# Substitutions in a nanobody against an AsnC family protein

The target is an AsnC family protein from Paracoccaceae: MTTCVFVQIRCKPGTTYKVAEEIALREIHSELYSTSGEYDLLMKLYIPEGEDIGKFINEHLLDIDGIERSLTTLTFKAF

The starting nanobody, numbered sequentially along its chain, is: QVQLQESGGGLVQPGGSLRLSCAASGSTSDDNIMGWYRQTPGNQRELVATISWRGSAYYADSLKGRFTISRENAENTVYLQMNSLKPEDTAIYYCKYGYAFSPRSRGDYWGQGTQVTVSS

Here is the predicted structure of the unmutated complex.
Amino acid sequence: MTTCVFVQIRCKPGTTYKVAEEIALREIHSELYSTSGEYDLLMKLYIPEGEDIGKFINEHLLDIDGIERSLTTLTFKAF
Amino acid sequence: QVQLQESGGGLVQPGGSLRLSCAASGSTSDDNIMGWYRQTPGNQRELVATISWRGSAYYADSLKGRFTISRENAENTVYLQMNSLKPEDTAIYYCKYGYAFSPRSRGDYWGQGTQVTVSS
């Protein structure tokens, strides 16, 4: 069973579209939105069964140039 | 809606090269991601390479240095140059078209696939 998580991404000024393009090229997301507030992007993704969630995100997302920080929100149950 | 036509597959000896082509037609846009996936029997499709409208490319780690993706925007066509082919590269190669910058997913389009066979 895959795990659904949400990641909020804060980008360096002027880099949000480049970061979004890089995420799209890697095709790791289920949904991706630009957002207002403290973060610039909201990403929904499914972590493959058996994968360490933190390691997966670190290896596939956080090496993208332009990301300043991220906040991962785990989910436990969909209603 | 988008239609994809793949070509360029075939039989090749180990160490050989092939160039795959995929032409997109229909309701295409300038915010697309195109790419290639491949699949062997009994396995899931795996990403090979993707390329944005602007020419930025991403490659699966195991394929770096051997495969090159490119595109010709005037013809809505993407290419996969495959060099130094190995028997483990034998698969059906599928072209994929998706929208990059849409706030919502509008679904992806897939070609019928083209067979690549590398005989040892």

Every structure and binding outcome here comes from computation, not measurement.

## The contacts with target E21 and E27

Q: Binder R54 forms a salt bridge with target E21, and binder F101 lies against that glutamate. Binder A100 grazes target A24, and binder P103 grazes target L32 and Y33. What do R54D, A100G, F101L and P103G do?

A: Predicted affinity falls, so the starting design remains the reference, the best so far, on which each variant is built. No reliable pose emerges, but an aspartate facing target E21 plausibly turns attraction into repulsion.

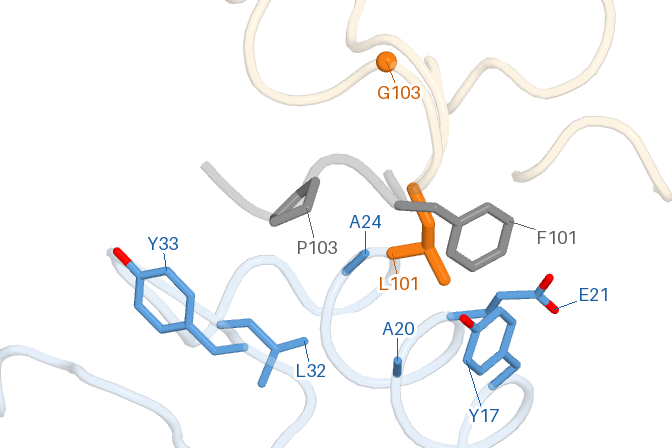
F101L and P103G near target E21, L32 and Y33, with old side chains gray, new ones orange and target residues blue. Dashes in these pictures mark polar contacts in a single prediction; the text counts only contacts that most of the models share.

Q: Binder S52 hydrogen-bonds to target E21, and binder K96 pairs with target E27. How does S52T, R54E, K96Y and A100S fare as a set?

A: It scores far below the reference and has no dependable pose. Removing the positive partners of both glutamates is a likely cause.

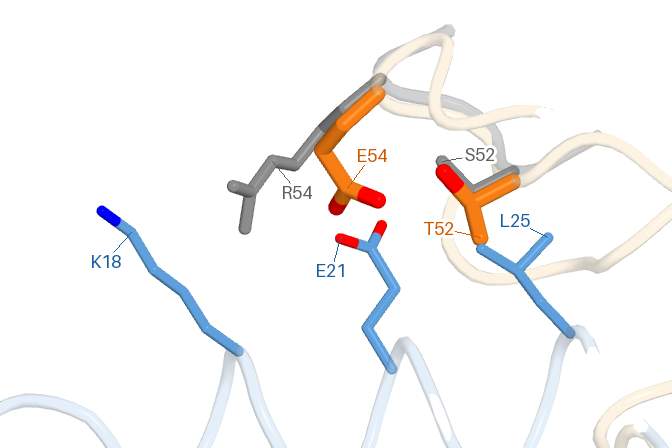
S52T and R54E, overlaid on the reference pose, near target K18, E21 and L25.

Q: Binder R104 has no stable contact. What if R104G accompanies R54D, F101L and P103G?

A: Predicted affinity decreases, and the placement is uncertain. The charge reversal opposite target E21 is again a suspect, though it is never tested alone.

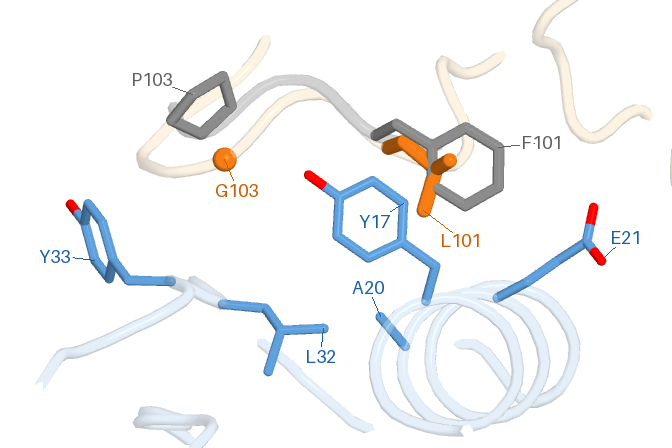
F101L and P103G beside target Y17, E21, L32 and Y33.

Q: Binder I33 rests against target A24 and L25, and binder Y58 against target L25 and R26. What follows from I33G, Y58A, A100I and F101Y?

A: Predicted affinity falls steeply, leaving no trustworthy pose. Glycine and alanine are probably too small to cover the hydrophobic target L25.

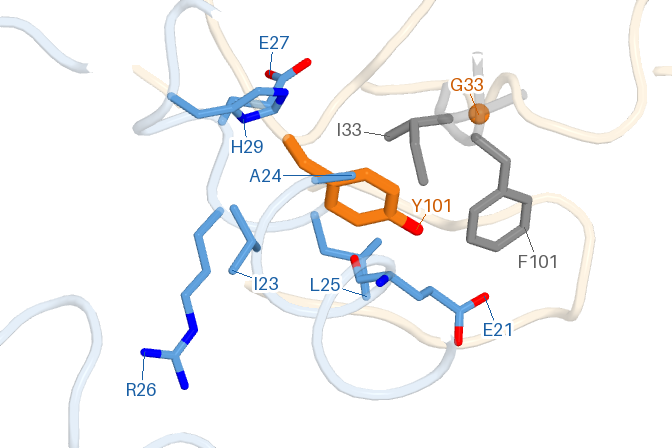
F101Y and I33G, overlaid on the reference pose, near target E21, A24 and L25.

Q: What about Y58R and K96A, which replace the ring on target L25 and R26 and the lysine paired with target E27?

A: The pair is predicted to weaken binding greatly. The geometry is unresolved, but alanine cannot form a salt bridge, and arginine may be repelled by target R26.

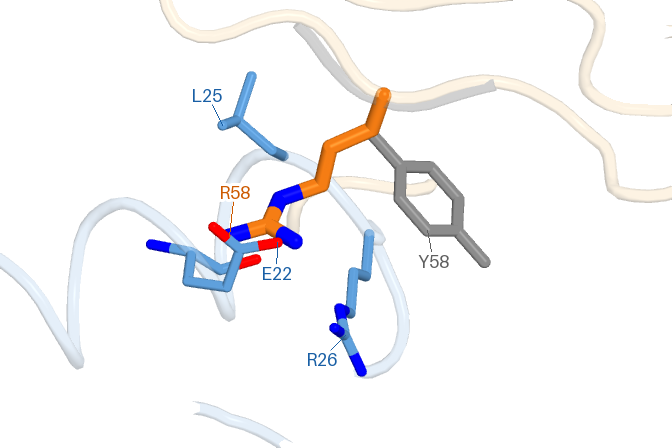
Y58R, overlaid on the reference pose, near target E22, L25 and R26.

## The surface around target L25

Q: Binder T50 hydrogen-bonds to the backbone of target L25, a residue that binder I33 and Y58 also touch. What do I33M, T50P, Y58H and P103L bring?

A: The variant scores far below the reference, without a settled pose. Proline lacks threonine's hydroxyl and may distort the binder's strand, although any of the substitutions could contribute.

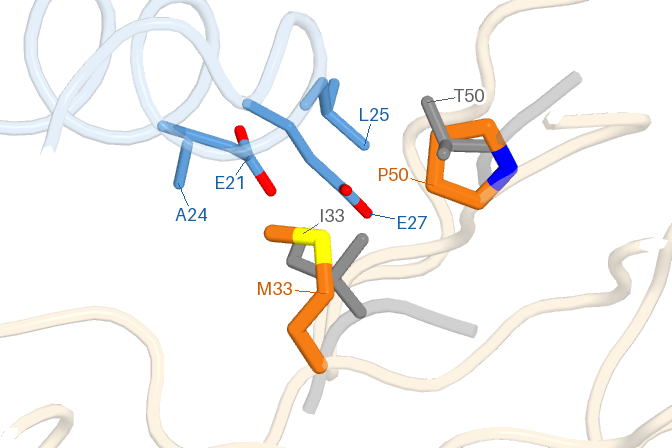
I33M and T50P beside target A24, L25 and E27.

Q: Binder S52 bonds to target E21, while binder P103 brushes target L32 and Y33. How do S52T and P103V fare?

A: Predicted affinity decreases sharply, and no reliable contacts are available to explain it. Threonine keeps a hydroxyl, so its extra methyl may crowd the site, or valine may reshape CDR3.

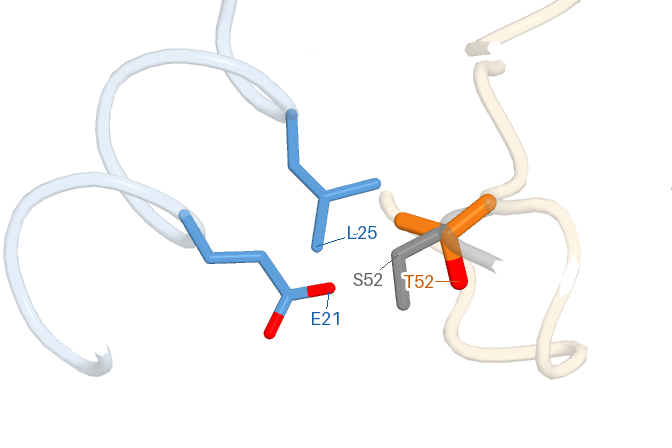
S52T beside target E21 and L25.

Q: Binder S56 lightly touches target E21 and L25, and binder A57 skims that leucine. What happens with I33H, S56R, A57N and Y58L?

A: A large fall in predicted affinity follows, with no convincing pose. Replacing both binder I33 and Y58 may spoil the hydrophobic fit around target L25.

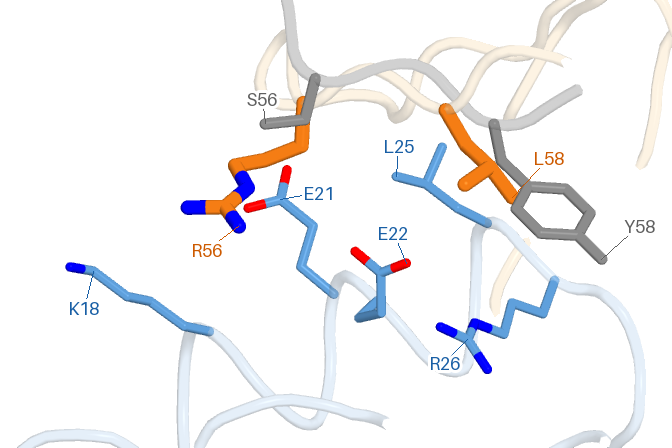
Y58L and S56R near target K18, E21, L25 and R26.

Q: Binder S52 and R54 both hold target E21, whereas binder S102 has no lasting contact. What do S52Y, R54L, A100Y and S102V do?

A: They are predicted to weaken binding severely. The pose is undetermined, but target E21 presumably loses both its compact hydrogen-bond donor and its countercharge.

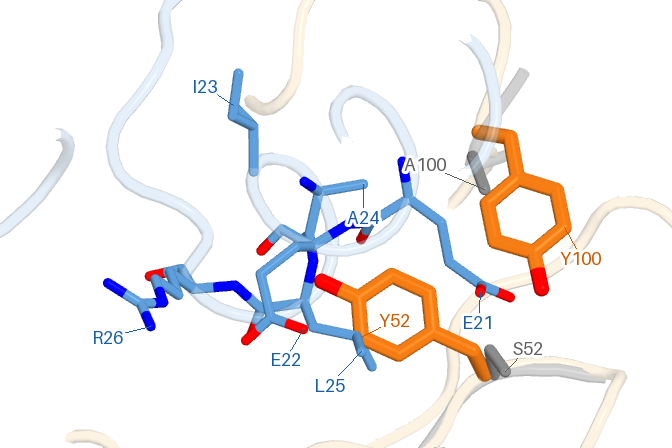
S52Y and A100Y, overlaid on the reference pose, near target E21, A24 and L25.

Q: T50S, S52L, Y58H and K96R alter residues touching target E21, L25, R26 and E27. How does this variant compare?

A: It scores far below the reference, which is still the starting design, and cannot be placed reliably. Leucine cannot hydrogen-bond to target E21, though the more conservative substitutions may also cost something.

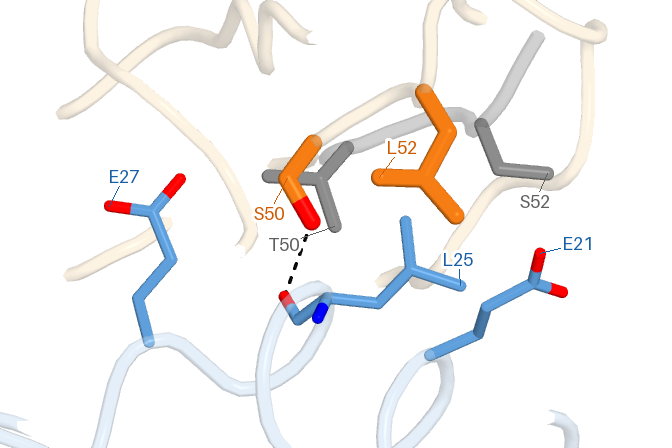
S52L and T50S beside target E21, L25 and E27.

## CDR3 and its neighbouring loops

Q: Binder P103 only skims target L32 and Y33, and binder S105 has no steady partner. What comes of P103G and S105R?

A: Predicted affinity rises, and this variant becomes the reference. Binder G103 and R105 form backbone-to-backbone hydrogen bonds with target L32 and S30, respectively. The arginine also bonds to the backbone of target E27 and H29. Elsewhere, binder S56 gains a hydrogen bond to target K18, and binder R104 settles against target E31.

CDR3 appears to pair with the target's strand, perhaps helped by glycine, which has the backbone NH that proline lacks. P103G also occurs in two earlier losing variants, so its context evidently matters.

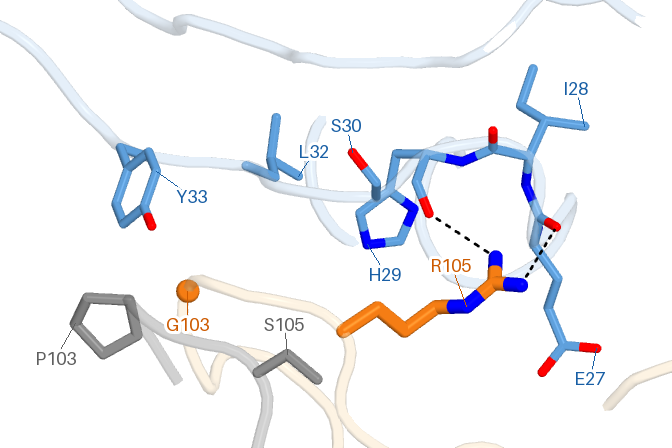
S105R and P103G along target E27, H29, S30 and L32.

Q: Binder F101 now lies against target Y17, A20 and E21, and binder R104 against target E31. Binder T28 and A100 have no stable contact. What do T28I, A100P, F101M and R104G do?

A: They are predicted to strengthen binding, and all are carried forward. The backbone bond to target L32 passes from binder G103 to G104, and binder G103 bonds to target Y33. Binder R105 gains packing against target E31 but loses its bond to target E27. Binder I28, P100 and M101 make no lasting contact, so the phenylalanine's packing seems dispensable here. Adjacent glycines may let the loop follow the strand more comfortably.

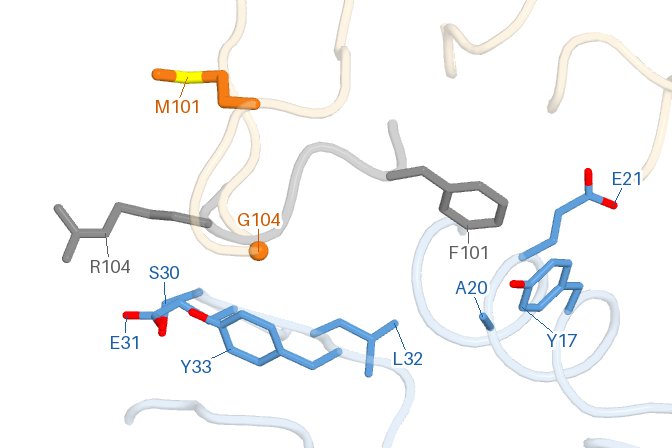
R104G and F101M near target Y17, E21, E31 and L32.

Q: Binder A57 grazes target L25, while binder W53, G98 and D108 lack steady contacts. What about W53I, A57S, G98S and D108S?

A: The variant scores above the reference and replaces it. Binder S57 still grazes target L25, and binder S98 just reaches target E27. These faint contacts do not explain the gain.

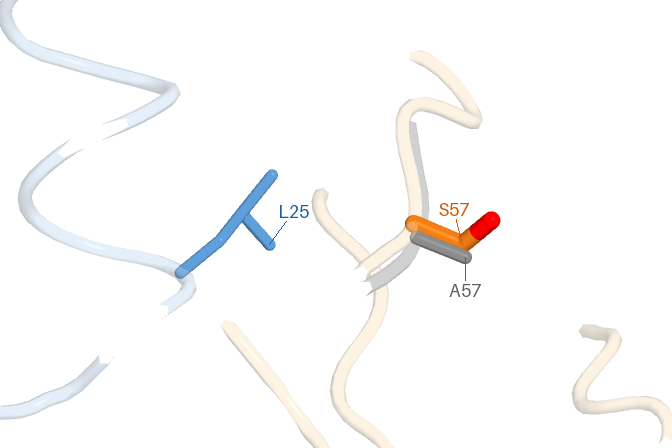
A57S beside target L25.

Q: Binder G103 and G104 bond through their backbones to target Y33 and L32, while binder R54 and Y58 hold the target helix. What is the effect of R54K, Y58N, G103S and G104T?

A: Predicted affinity falls sharply, and no dependable pose remains. Lysine preserves the charge, so the cause may be its shorter reach, the missing ring or lost glycine flexibility.

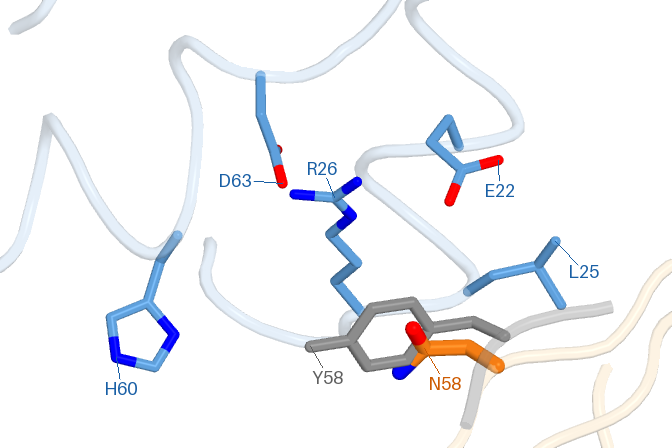
Y58N near target L25, R26 and H60.

Q: Binder S98 brushes target E27, binder R54 pairs with target E21, and the two glycines line the target strand. How do R54H, S98R, G103I and G104R fare?

A: Together they score far below the reference. Binder R98 gains a salt bridge with target E27 and a hydrogen bond to the backbone of target A24. However, binder H54 hardly reaches target E21, binder I103 and R104 lose the strand, and the bond to target K18 disappears. These losses probably outweigh the new bridge.

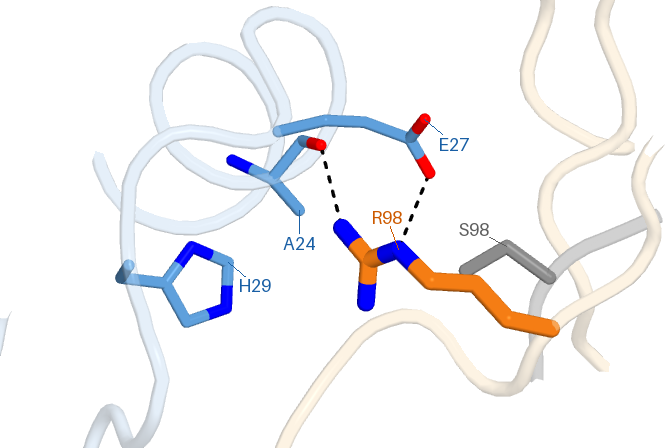
S98R beside target A24, E27 and H29.

## The flanks near target R26 and H29

Q: Binder Y58 covers target L25 and R26, and binder R106 lightly touches target A24, H29 and S30. What do Y58H and R106Y change?

A: Predicted affinity decreases. Binder H58 keeps the same partners, and binder Y106 leans on target H29. Yet binder Y37 stops packing against target E27, and binder S56 loses target K18, suggesting a less favorable seating overall.

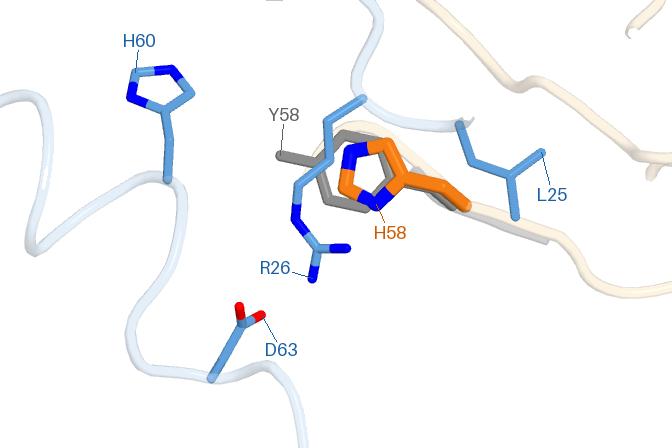
Y58H near target L25, R26 and H60.

Q: Binder S52 and S56 both hydrogen-bond to target E21, and the latter also to target K18. What results from S52Y, S56V, Y58W and R106Q?

A: The set is predicted to weaken binding greatly. Binder Y52, V56 and W58 all press against target L25, and binder Q106 against target H29, but the serines' hydrogen bonds are gone. Extra bulk seems a poor exchange for polar partners to these charged residues.

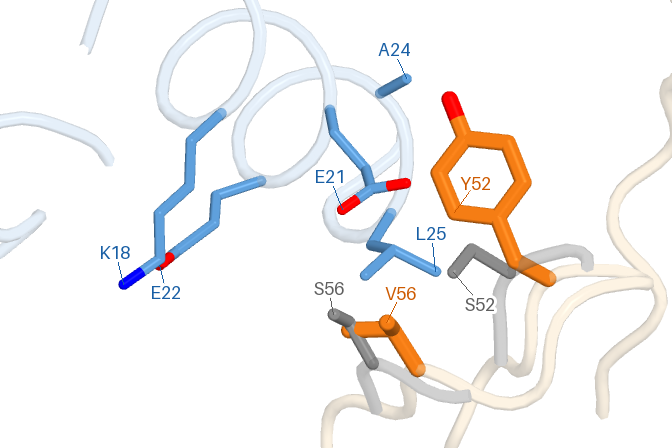
S52Y and S56V beside target K18, E21 and L25.

Q: Binder G104 bonds to target L32, binder R105 rests on target E31, and binder S57 and R106 make only glancing contacts. What do S57T, G104R, R105N and R106S do?

A: Predicted affinity falls. Binder R104 lies against target E31, and binder N105 bonds to the backbone of target H29 and S30, but the bonds to target L32 and K18 vanish. Arginine at binder position 104 was present in earlier references, so it seems tolerated, though perhaps less suited than glycine to this loop shape.

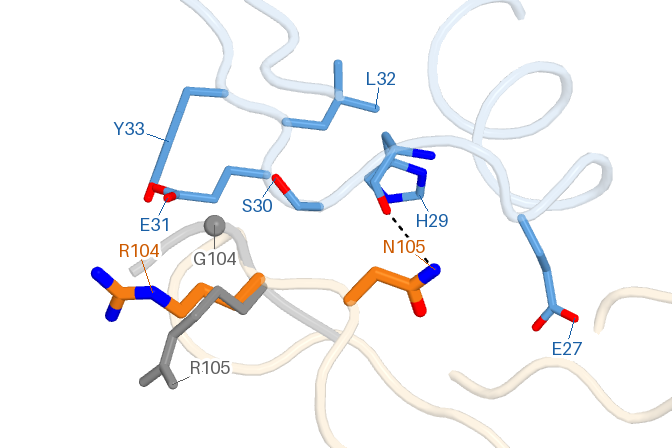
G104R and R105N along target H29, S30, E31 and L32.

## The whole interface

The best design carries T28I, W53I, A57S, G98S, A100P, F101M, P103G, R104G, S105R and D108S. It scores far above the start, and its interface is predicted with confidence.

Its sequence is: QVQLQESGGGLVQPGGSLRLSCAASGSISDDNIMGWYRQTPGNQRELVATISIRGSSYYADSLKGRFTISRENAENTVYLQMNSLKPEDTAIYYCKYSYPMSGGRRGSYWGQGTQVTVSS

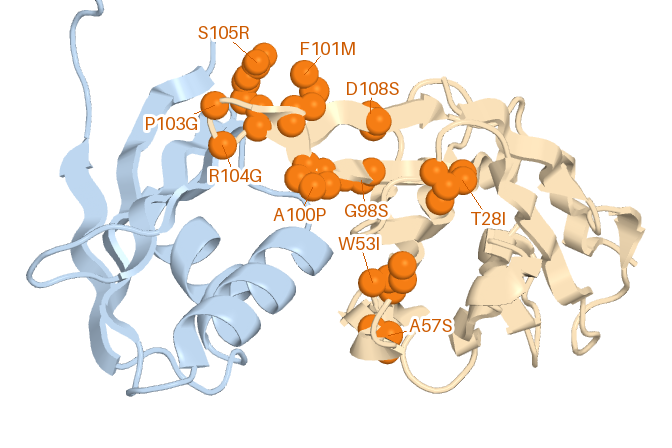
The final complex, with the target pale blue, the binder pale orange and side chains that differ from the start as orange spheres.

The predictions favor a binder that surrounds target L25 with hydrophobic I33, aromatic Y58 and compact T50, whose hydroxyl can reach the target backbone. The glutamates on either side want charged and polar partners: binder R54, S52 and S56 for target E21, and binder K96 and Y37 for target E27. Binder S56 also bonds to target K18. Along the target strand, the favored arrangement is glycine at binder positions 103 and 104 for backbone hydrogen bonds, followed by arginine at 105.

Because substitutions always come in groups, these individual preferences are inferences. The predictions argue against acidic residues at binder position 54, larger side chains at 52, 56 and 103, loss of the lysine at 96, and stripping away the packing around target L25.